Fitting a minibinder to a winged helix protein

A surface that mixes oily side chains with charged ones sets a binder two tasks. It has to cover the hydrophobic parts closely, and it has to leave the neighboring acids and bases with either water or a suitable partner. That is the problem on this largely helical face of a bacterial winged helix DNA-binding protein. All structures and outcomes here are computed rather than measured, so every verdict on binding is a prediction drawn from a modeled interface.

Target sequence: MNRAVFRRLAERGFGDVDVASRHIFPHLRPGGTRLTEIAERADLTKQAVGYLVDALESRGYVERVPDPTDRRAKLVRWTERGLEQDRIAMESFADTERRWAEALGPGEVAKLREVLERLADYLEEQTQGARGR

Starting binder, 93 residues: GISIEEVLEVIKKAKSYLDYREEIREQKAKEKGFSKEEKAELAALVASAFLGILLDMLDSLIEKTDSEEIKKEAAEAGLDPALYVLKKLAELQ

The two are predicted to dock like this:
Amino acid sequence: MNRAVFRRLAERGFGDVDVASRHIFPHLRPGGTRLTEIAERADLTKQAVGYLVDALESRGYVERVPDPTDRRAKLVRWTERGLEQDRIAMESFADTERRWAEALGPGEVAKLREVLERLADYLEEQTQGARGR
Amino acid sequence: GISIEEVLEVIKKAKSYLDYREEIREQKAKEKGFSKEEKAELAALVASAFLGILLDMLDSLIEKTDSEEIKKEAAEAGLDPALYVLKKLAELQ
Repeated sequence: MNRAVFRRLAERGFGDVDVASRHIFPHLRPGGTRLTEIAERADLTKQAVGYLVDALESRGYVERVPDPTDRRAKLVRWTERGLEQDRIAMESFADTERRWAEALGPGEVAKLREVLERLADYLEEQTQGARGR
Repeated sequence: GISIEEVLEVIKKAKSYLDYREEIREQKAKEKGFSKEEKAELAALVASAFLGILLDMLDSLIEKTDSEEIKKEAAEAGLDPALYVLKKLAELQ
């Protein structure tokens, strides 16, 4: 799984994306995300997240910007280069599903995806309800 | 070992990841003035990535917990460990 994504990225000129992306990219909102929120969602210390973000920032995939609502806080957000590699990663994930359909039969993968999508929707409903309590 | 609660949490995180990507994609499509057809193509791309994202995150969980029992059971079934876990969960539905 991961090897296919990294191979595709390397072929397209993004070979310096690494394991750090796994802990950071899933948590980035369009406008940016605070280091503390990334740390909480990734189940890592703020110090560990800072180190990983430093690596990604040095490679041009993310940037730190001041939070407009609190100038002492920083937001981590996508750069344009980061968004381009993200699109390529999405293509690789979609290709993985297609390859599994070829290997197992398109009906089997479609059933699995449908069940998991329903479960994901159910779990999201429970989270929204928990917030409203 | 890996508990069902941990797998469910991964599913929630994968859904959140997908939702953020859809939001970013929609914003970028508005900025560039994409046609209805171009917007549909991008939506289909993100929607078709869900299983791949979920498998990637489950691989990370299995590695983090060093779950040899799951790896052994998956090998006996001829399946990748992450796919094995998802198929087992889907069977309970």

Each step makes one or more replacements in the parent, the best binder so far, and is judged against it. Replacements always refer to the binder, and contacts are those of the modeled complex.

Step 1. What do Y20W, R21E, D56E and L83K do together?

Result: Computed binding goes down sharply, and the variant has no reliable placement on the target. In the parent, binder Y20 hydrogen bonds to target R29 and R41, binder R21 and D56 form salt bridges with target D86 and R22, and binder L83 rests on target W100. Reversing a charge beside an acid and putting lysine against an aromatic ring could both be costly, but the four effects cannot be separated.

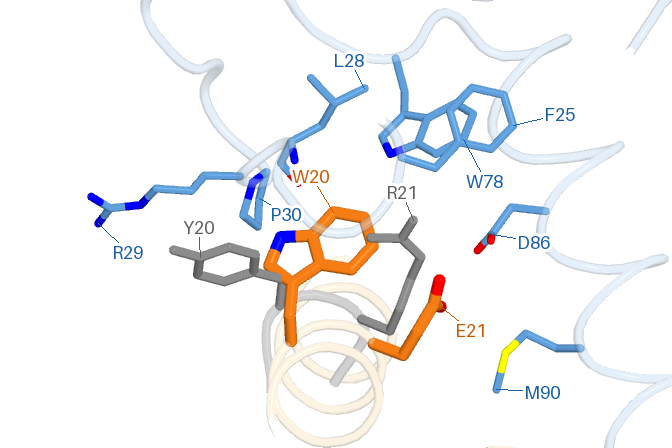
Y20W and R21E near target F25, R29, W78 and D86, with old side chains gray, new ones orange and target residues blue. In every panel, a dashed line is a polar contact in that particular model; the description keeps to bonds found in a majority of the models.

Step 2. How does D80E, in a binder loop, fare alone?

Result: It is predicted to impair binding. The longer acid still lies against target W100, and binder L55 shifts from target M1 to that same ring. Farther off, binder R21 loses target W78 and its hydrogen bond to the backbone of target F25. In this parent, the extra methylene seems to disturb the fit without finding a new partner.

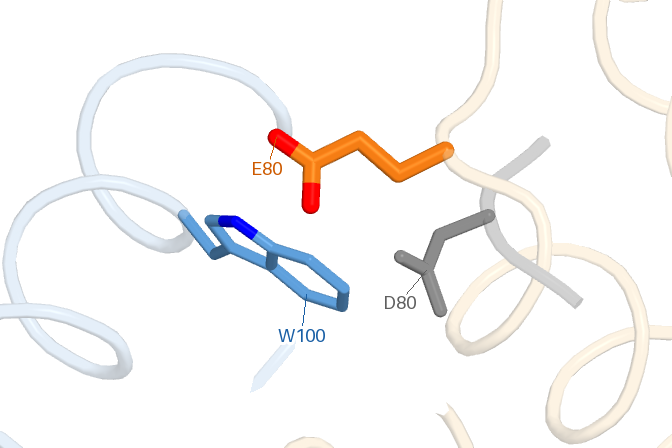
D80E beside target W100.

Step 3. What comes of R21M, K28Y and L89Y?

Result: The set is expected to reduce affinity, and its position on the target is uncertain. Binder R21 and K28 give up the charges that pair with target D86 and E80, while a bulkier, more polar ring takes over from the leucine against target L119. Any of these could contribute.

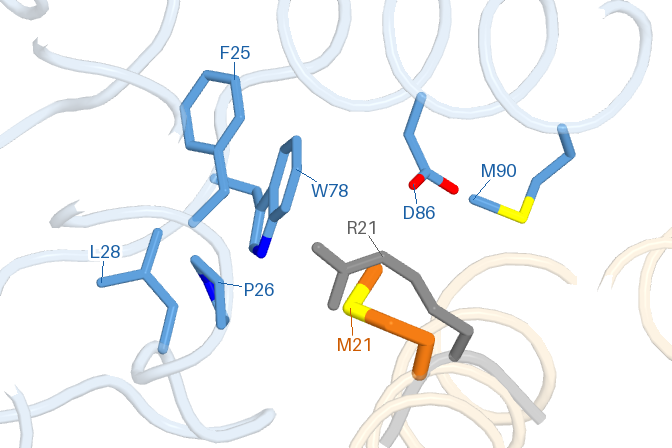
R21M near target F25, W78, D86 and M90.

Step 4. How do E23N and I24V in the first helix compare with the parent?

Result: Predicted binding falls steeply, with no dependable model of the complex. Both original residues touch target P30, and I24 also reaches target L83. Shorter side chains may fail to span that gap, and both newcomers are less inclined to form a helix.

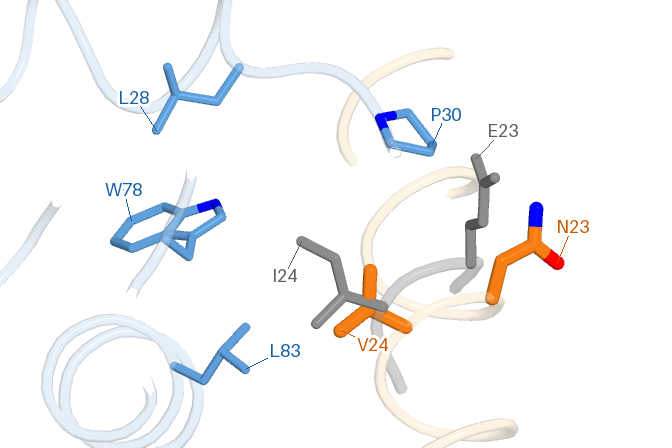
I24V and E23N near target L28, P30, W78 and L83.

Step 5. What about L18V, also in the first helix?

Result: Computed binding goes down, and the binder's placement becomes doubtful. L18 has no consistent contact with the target, so the interface does not explain this. A beta-branched valine might unsettle the binder's own helix or core.

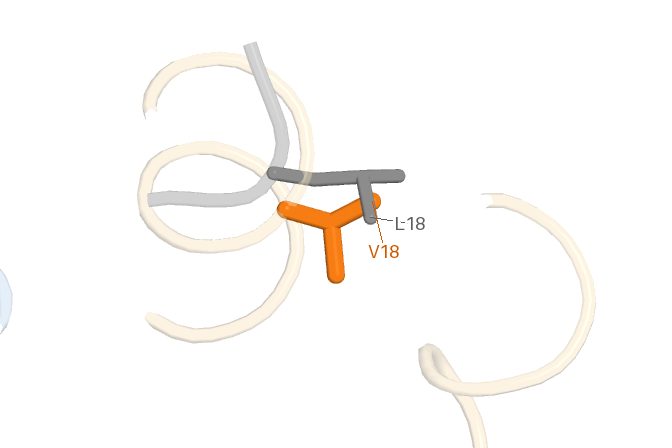
L18V, with no target residue close enough to be drawn.

Step 6. What happens with Y17E?

Result: This replacement is expected to reduce affinity greatly, and no convincing complex emerges. Binder Y17 lies against target P26, with target D86, M90 and F93 nearby. Glutamate removes the ring and brings a negative charge toward an acid in otherwise oily surroundings, a likely reason for the drop.

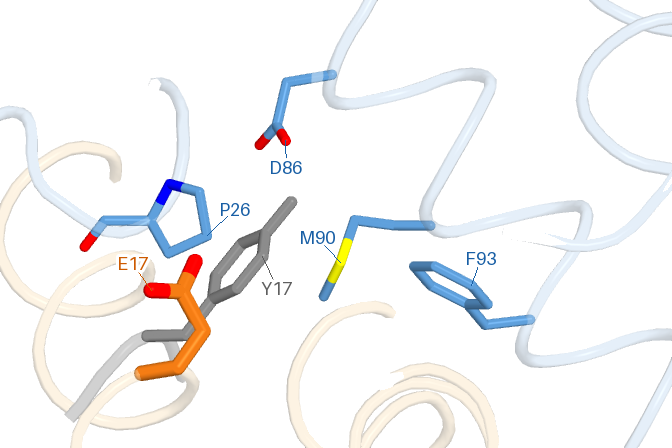
Y17E near target P26, D86, M90 and F93.

Step 7. What is the effect of R21Y with K28E?

Result: The pair is predicted to improve binding and becomes the parent. Y21 gives up the arginine's salt bridge and backbone hydrogen bond, lying instead along target D86, R87 and M90. E28 forms a salt bridge with target R87, though it sits near the like charge of target E80, which now pairs with binder K32. Binder R25 also comes up against target R87, so the acid may help offset those adjacent positive charges. Neither replacement is tested alone.

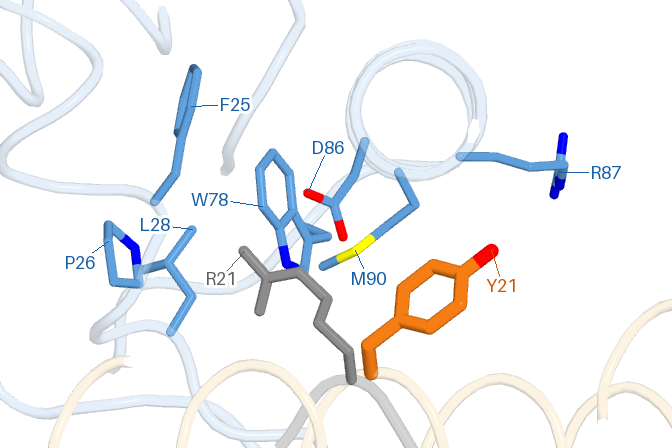
R21Y near target W78, D86, R87 and M90.

Step 8. How do L45V and F50I in the second helix fare?

Result: Computed binding drops a long way, leaving the binding arrangement unresolved. In the parent, L45 touches target M90, and F50 covers target L116 and E117. Both replacements remain hydrophobic but are smaller and beta-branched, which suggests that reach and shape matter as well as oiliness.

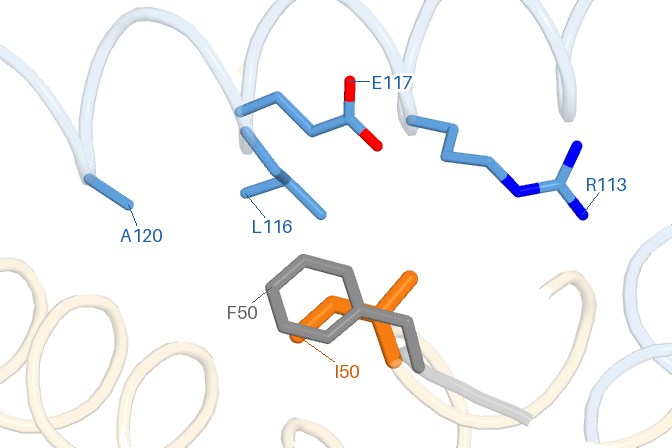
F50I near target R113, L116, E117 and A120.

Step 9. What follows from K13Y, E23Q, F50M and L54D?

Result: They are predicted to impair binding severely, and the model cannot place the variant with confidence. The original K13 and E23 touch target H27 and P30 respectively, while F50 and L54 share target L116. Aspartate against that leucine is a natural suspect, since burying a charge is expensive, but the loss of the F50 ring or either other change may matter too.

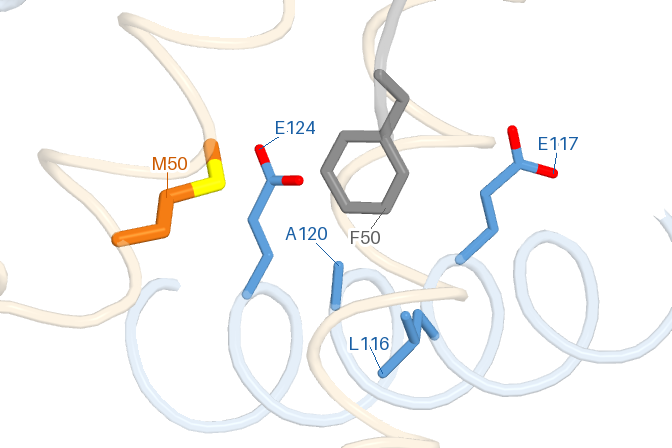
F50M, with the variant laid onto the parent's pose, near target L116, E117, A120 and E124.

Step 10. What do I11Q, L18G, L51F and D80S bring?

Result: A large reduction in affinity is expected. Q11 meets target L116 where isoleucine met target A120, F51 keeps target E97 and adds V109, and S80 only grazes target W100. Binder S48 and A49 gain contact with target A94, but binder K12 loses target L123 and T127, and binder F50 loses target E117. The helices appear to shift, perhaps partly because glycine at 18 makes the first one more flexible.

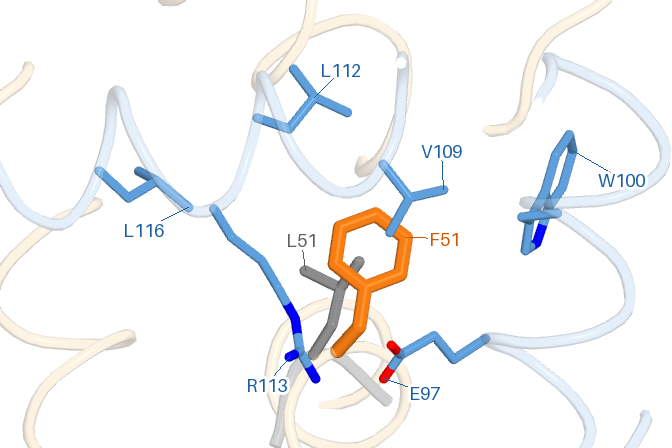
L51F among target E97, W100, V109, L112 and R113.

Step 11. How does the combination E23Y, R25E and D56L do?

Result: Computed binding goes down heavily. E25 turns a like-charge encounter with target R87 into a salt bridge, and Y23 keeps target P30. However, L56 can only rest against target R22 where aspartate balanced its charge, and binder I24 slips off target P30. Those losses may outweigh the new ion pair.

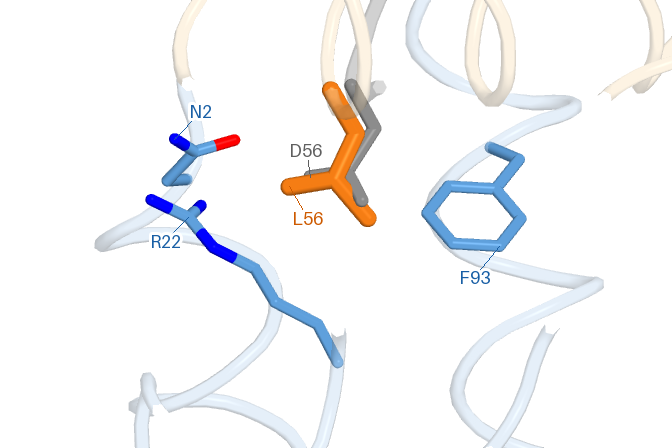
D56L near target N2, R22 and F93.

Step 12. What changes with K12E and K64Q?

Result: Predicted affinity is essentially unchanged, and the parent stays. E12 keeps the hydrogen bond to target T127 but no longer rests on target L123, while position 64 makes no lasting contact in either form. A salt bridge appears between binder K87 and target E108 without a net benefit. Position 12 seems to tolerate either charge.

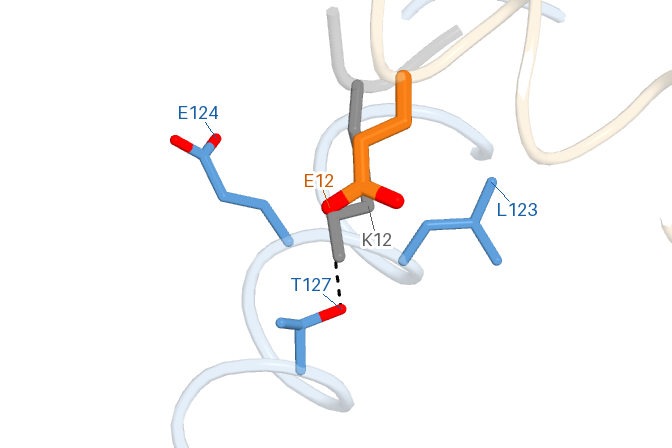
K12E near target L123, E124 and T127.

Step 13. What does G52K do in the second helix?

Result: It is expected to reduce affinity. Glycine only brushes target F93 and T96, whereas lysine reaches target A89, M90 and F93. Despite new hydrogen bonds from binder Y21 and R25, binder Y17 loses target M90 and its hydrogen bond to target D86, and binder K12 loses target T127. The lysine probably crowds Y17 and brings charge into a nonpolar patch.

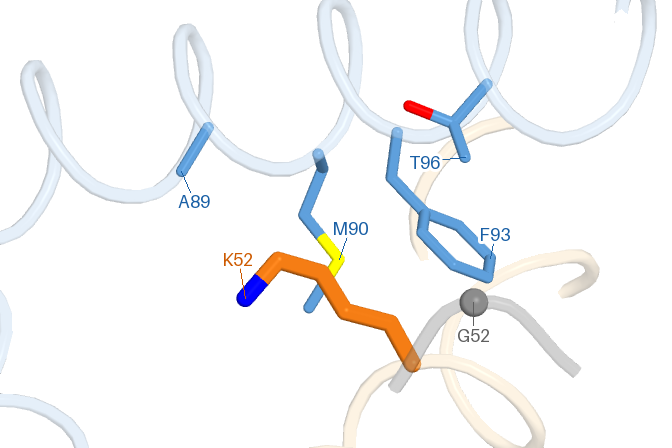
G52K near target A89, M90, F93 and T96.

Step 14. How does A90I in the fourth helix fare?

Result: Computed binding stays about level, so the replacement is not kept. Isoleucine sits against target L112, V115 and L116, where alanine makes only glancing contact. The chemistry matches, and the contacts do not explain why it brings no gain.

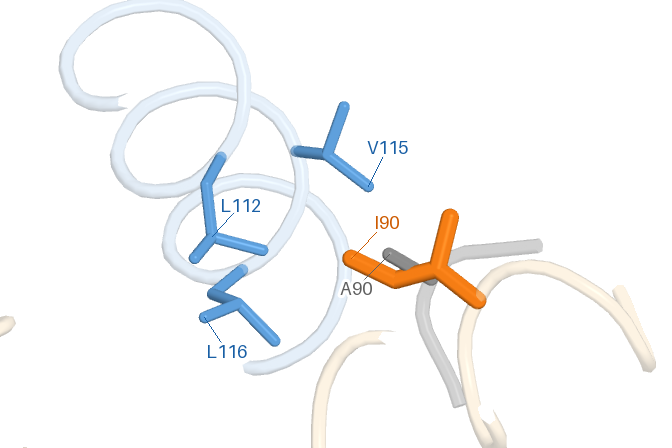
A90I beside target L112, V115 and L116.

Step 15. What is the outcome of K13D?

Result: It is expected to enhance affinity and is carried forward. Lysine lies against target H27 and hydrogen bonds to the backbone of target R41, while aspartate scarcely reaches either. With less direct contact, the likeliest explanation is electrostatic: an acid suits the neighborhood of an arginine better than another positive charge does.

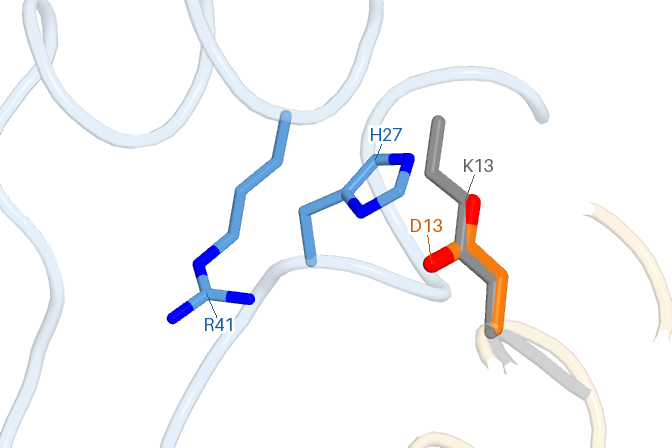
K13D near target H27 and R41.

Step 16. What do L8K, Y20N and S60D do together?

Result: Computed binding goes up, giving a new parent. K8 keeps target L123 but lets go of L119. N20 trades the tyrosine's hydrogen bond to target R29 for one to the backbone of target P26, which binder S16 now also bonds to, so a compact amide may let the helix settle against this loop. D60 touches target V19 and forms a salt bridge with target R3, as binder D56 now does too. The credit belongs to the set.

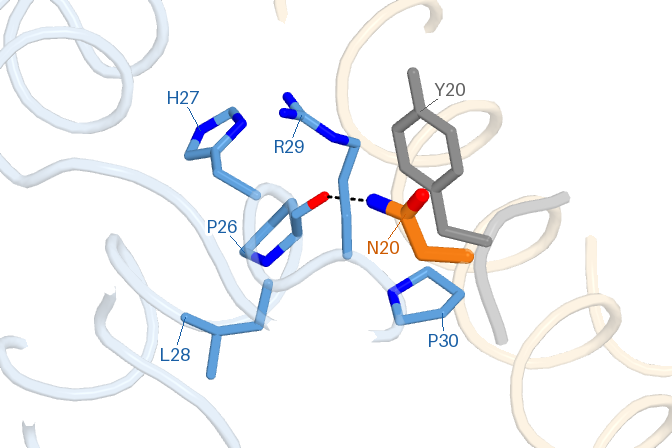
Y20N beside the target stretch from P26 to P30.

Step 17. What comes of L42I, A49S, L55A and D80E?

Result: The group is predicted to improve binding and is kept. I42 remains out of steady contact, S49 settles on target M90, and A55 meets target W100. E80 now hydrogen bonds to that tryptophan and forms a salt bridge with target R99. Binder L51 gains target W100 and R113, and binder Y17 gains target F93, though binder Y21 leaves target D86. D80E alone lowers computed binding in step 2, so its value seems to depend on context, perhaps on the room freed by L55A.

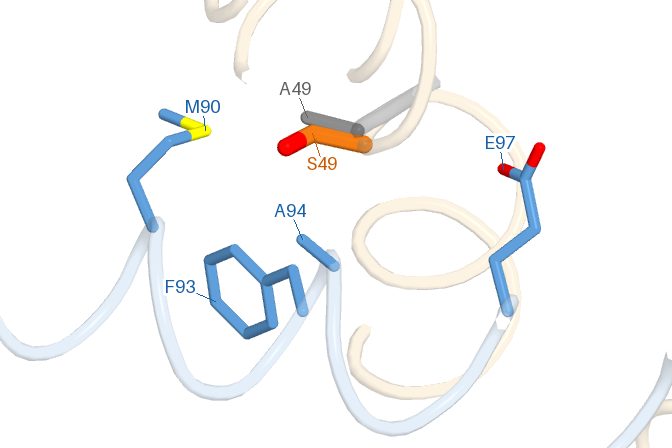
A49S near target M90, F93, A94 and E97.

The design from step 17 is the best overall. It carries L8K, K13D, Y20N, R21Y, K28E, L42I, A49S, L55A, S60D and D80E, has a confidently modeled interface, and is predicted to bind far better than the start.

Final binder: GISIEEVKEVIKDAKSYLDNYEEIREQEAKEKGFSKEEKAEIAALVASSFLGILADMLDDLIEKTDSEEIKKEAAEAGLEPALYVLKKLAELQ

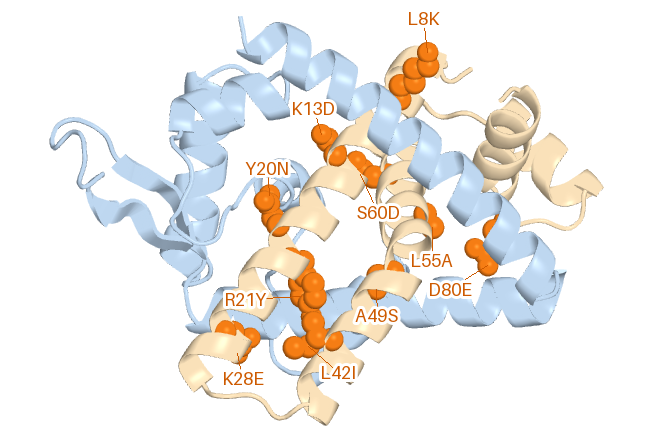
The whole final complex, with the target pale blue, the binder pale orange and side chains that differ from the start as orange spheres.

So what does this target want? The predictions favor a broad hydrophobic center. Binder Y17, Y21, L45 and I53 gather around target M90, with Y17 and I53 also covering target F93. Binder F50, L54 and L86 meet target L116, binder L51 and L83 flank target W100, and binder I24 reaches target P30 and L83. The clearest single case is the aromatic at 17, while much of the rest is inferred from combined replacements and the final contacts.

Around that center, the predictions favor polar groups matched to their neighbors: an acid at binder 13, a small hydrogen-bonding side chain at 20 for the backbone of target P26, and acids at 28 and 56 for target R87 and for target R3 and R22. Glutamate at 80 pairs with target R99, but is favored only in a set that includes alanine at 55. The acid at 60 is less certain, since its salt bridge does not persist in the final model.

The predictions argue against charge at binder 17 or 52, against valine at 18, and, more tentatively, against shrinking 24, 45 or 50 or putting an acid at 54. An added contact or salt bridge is no assurance of better computed binding, especially when it displaces a neighbor that already fits.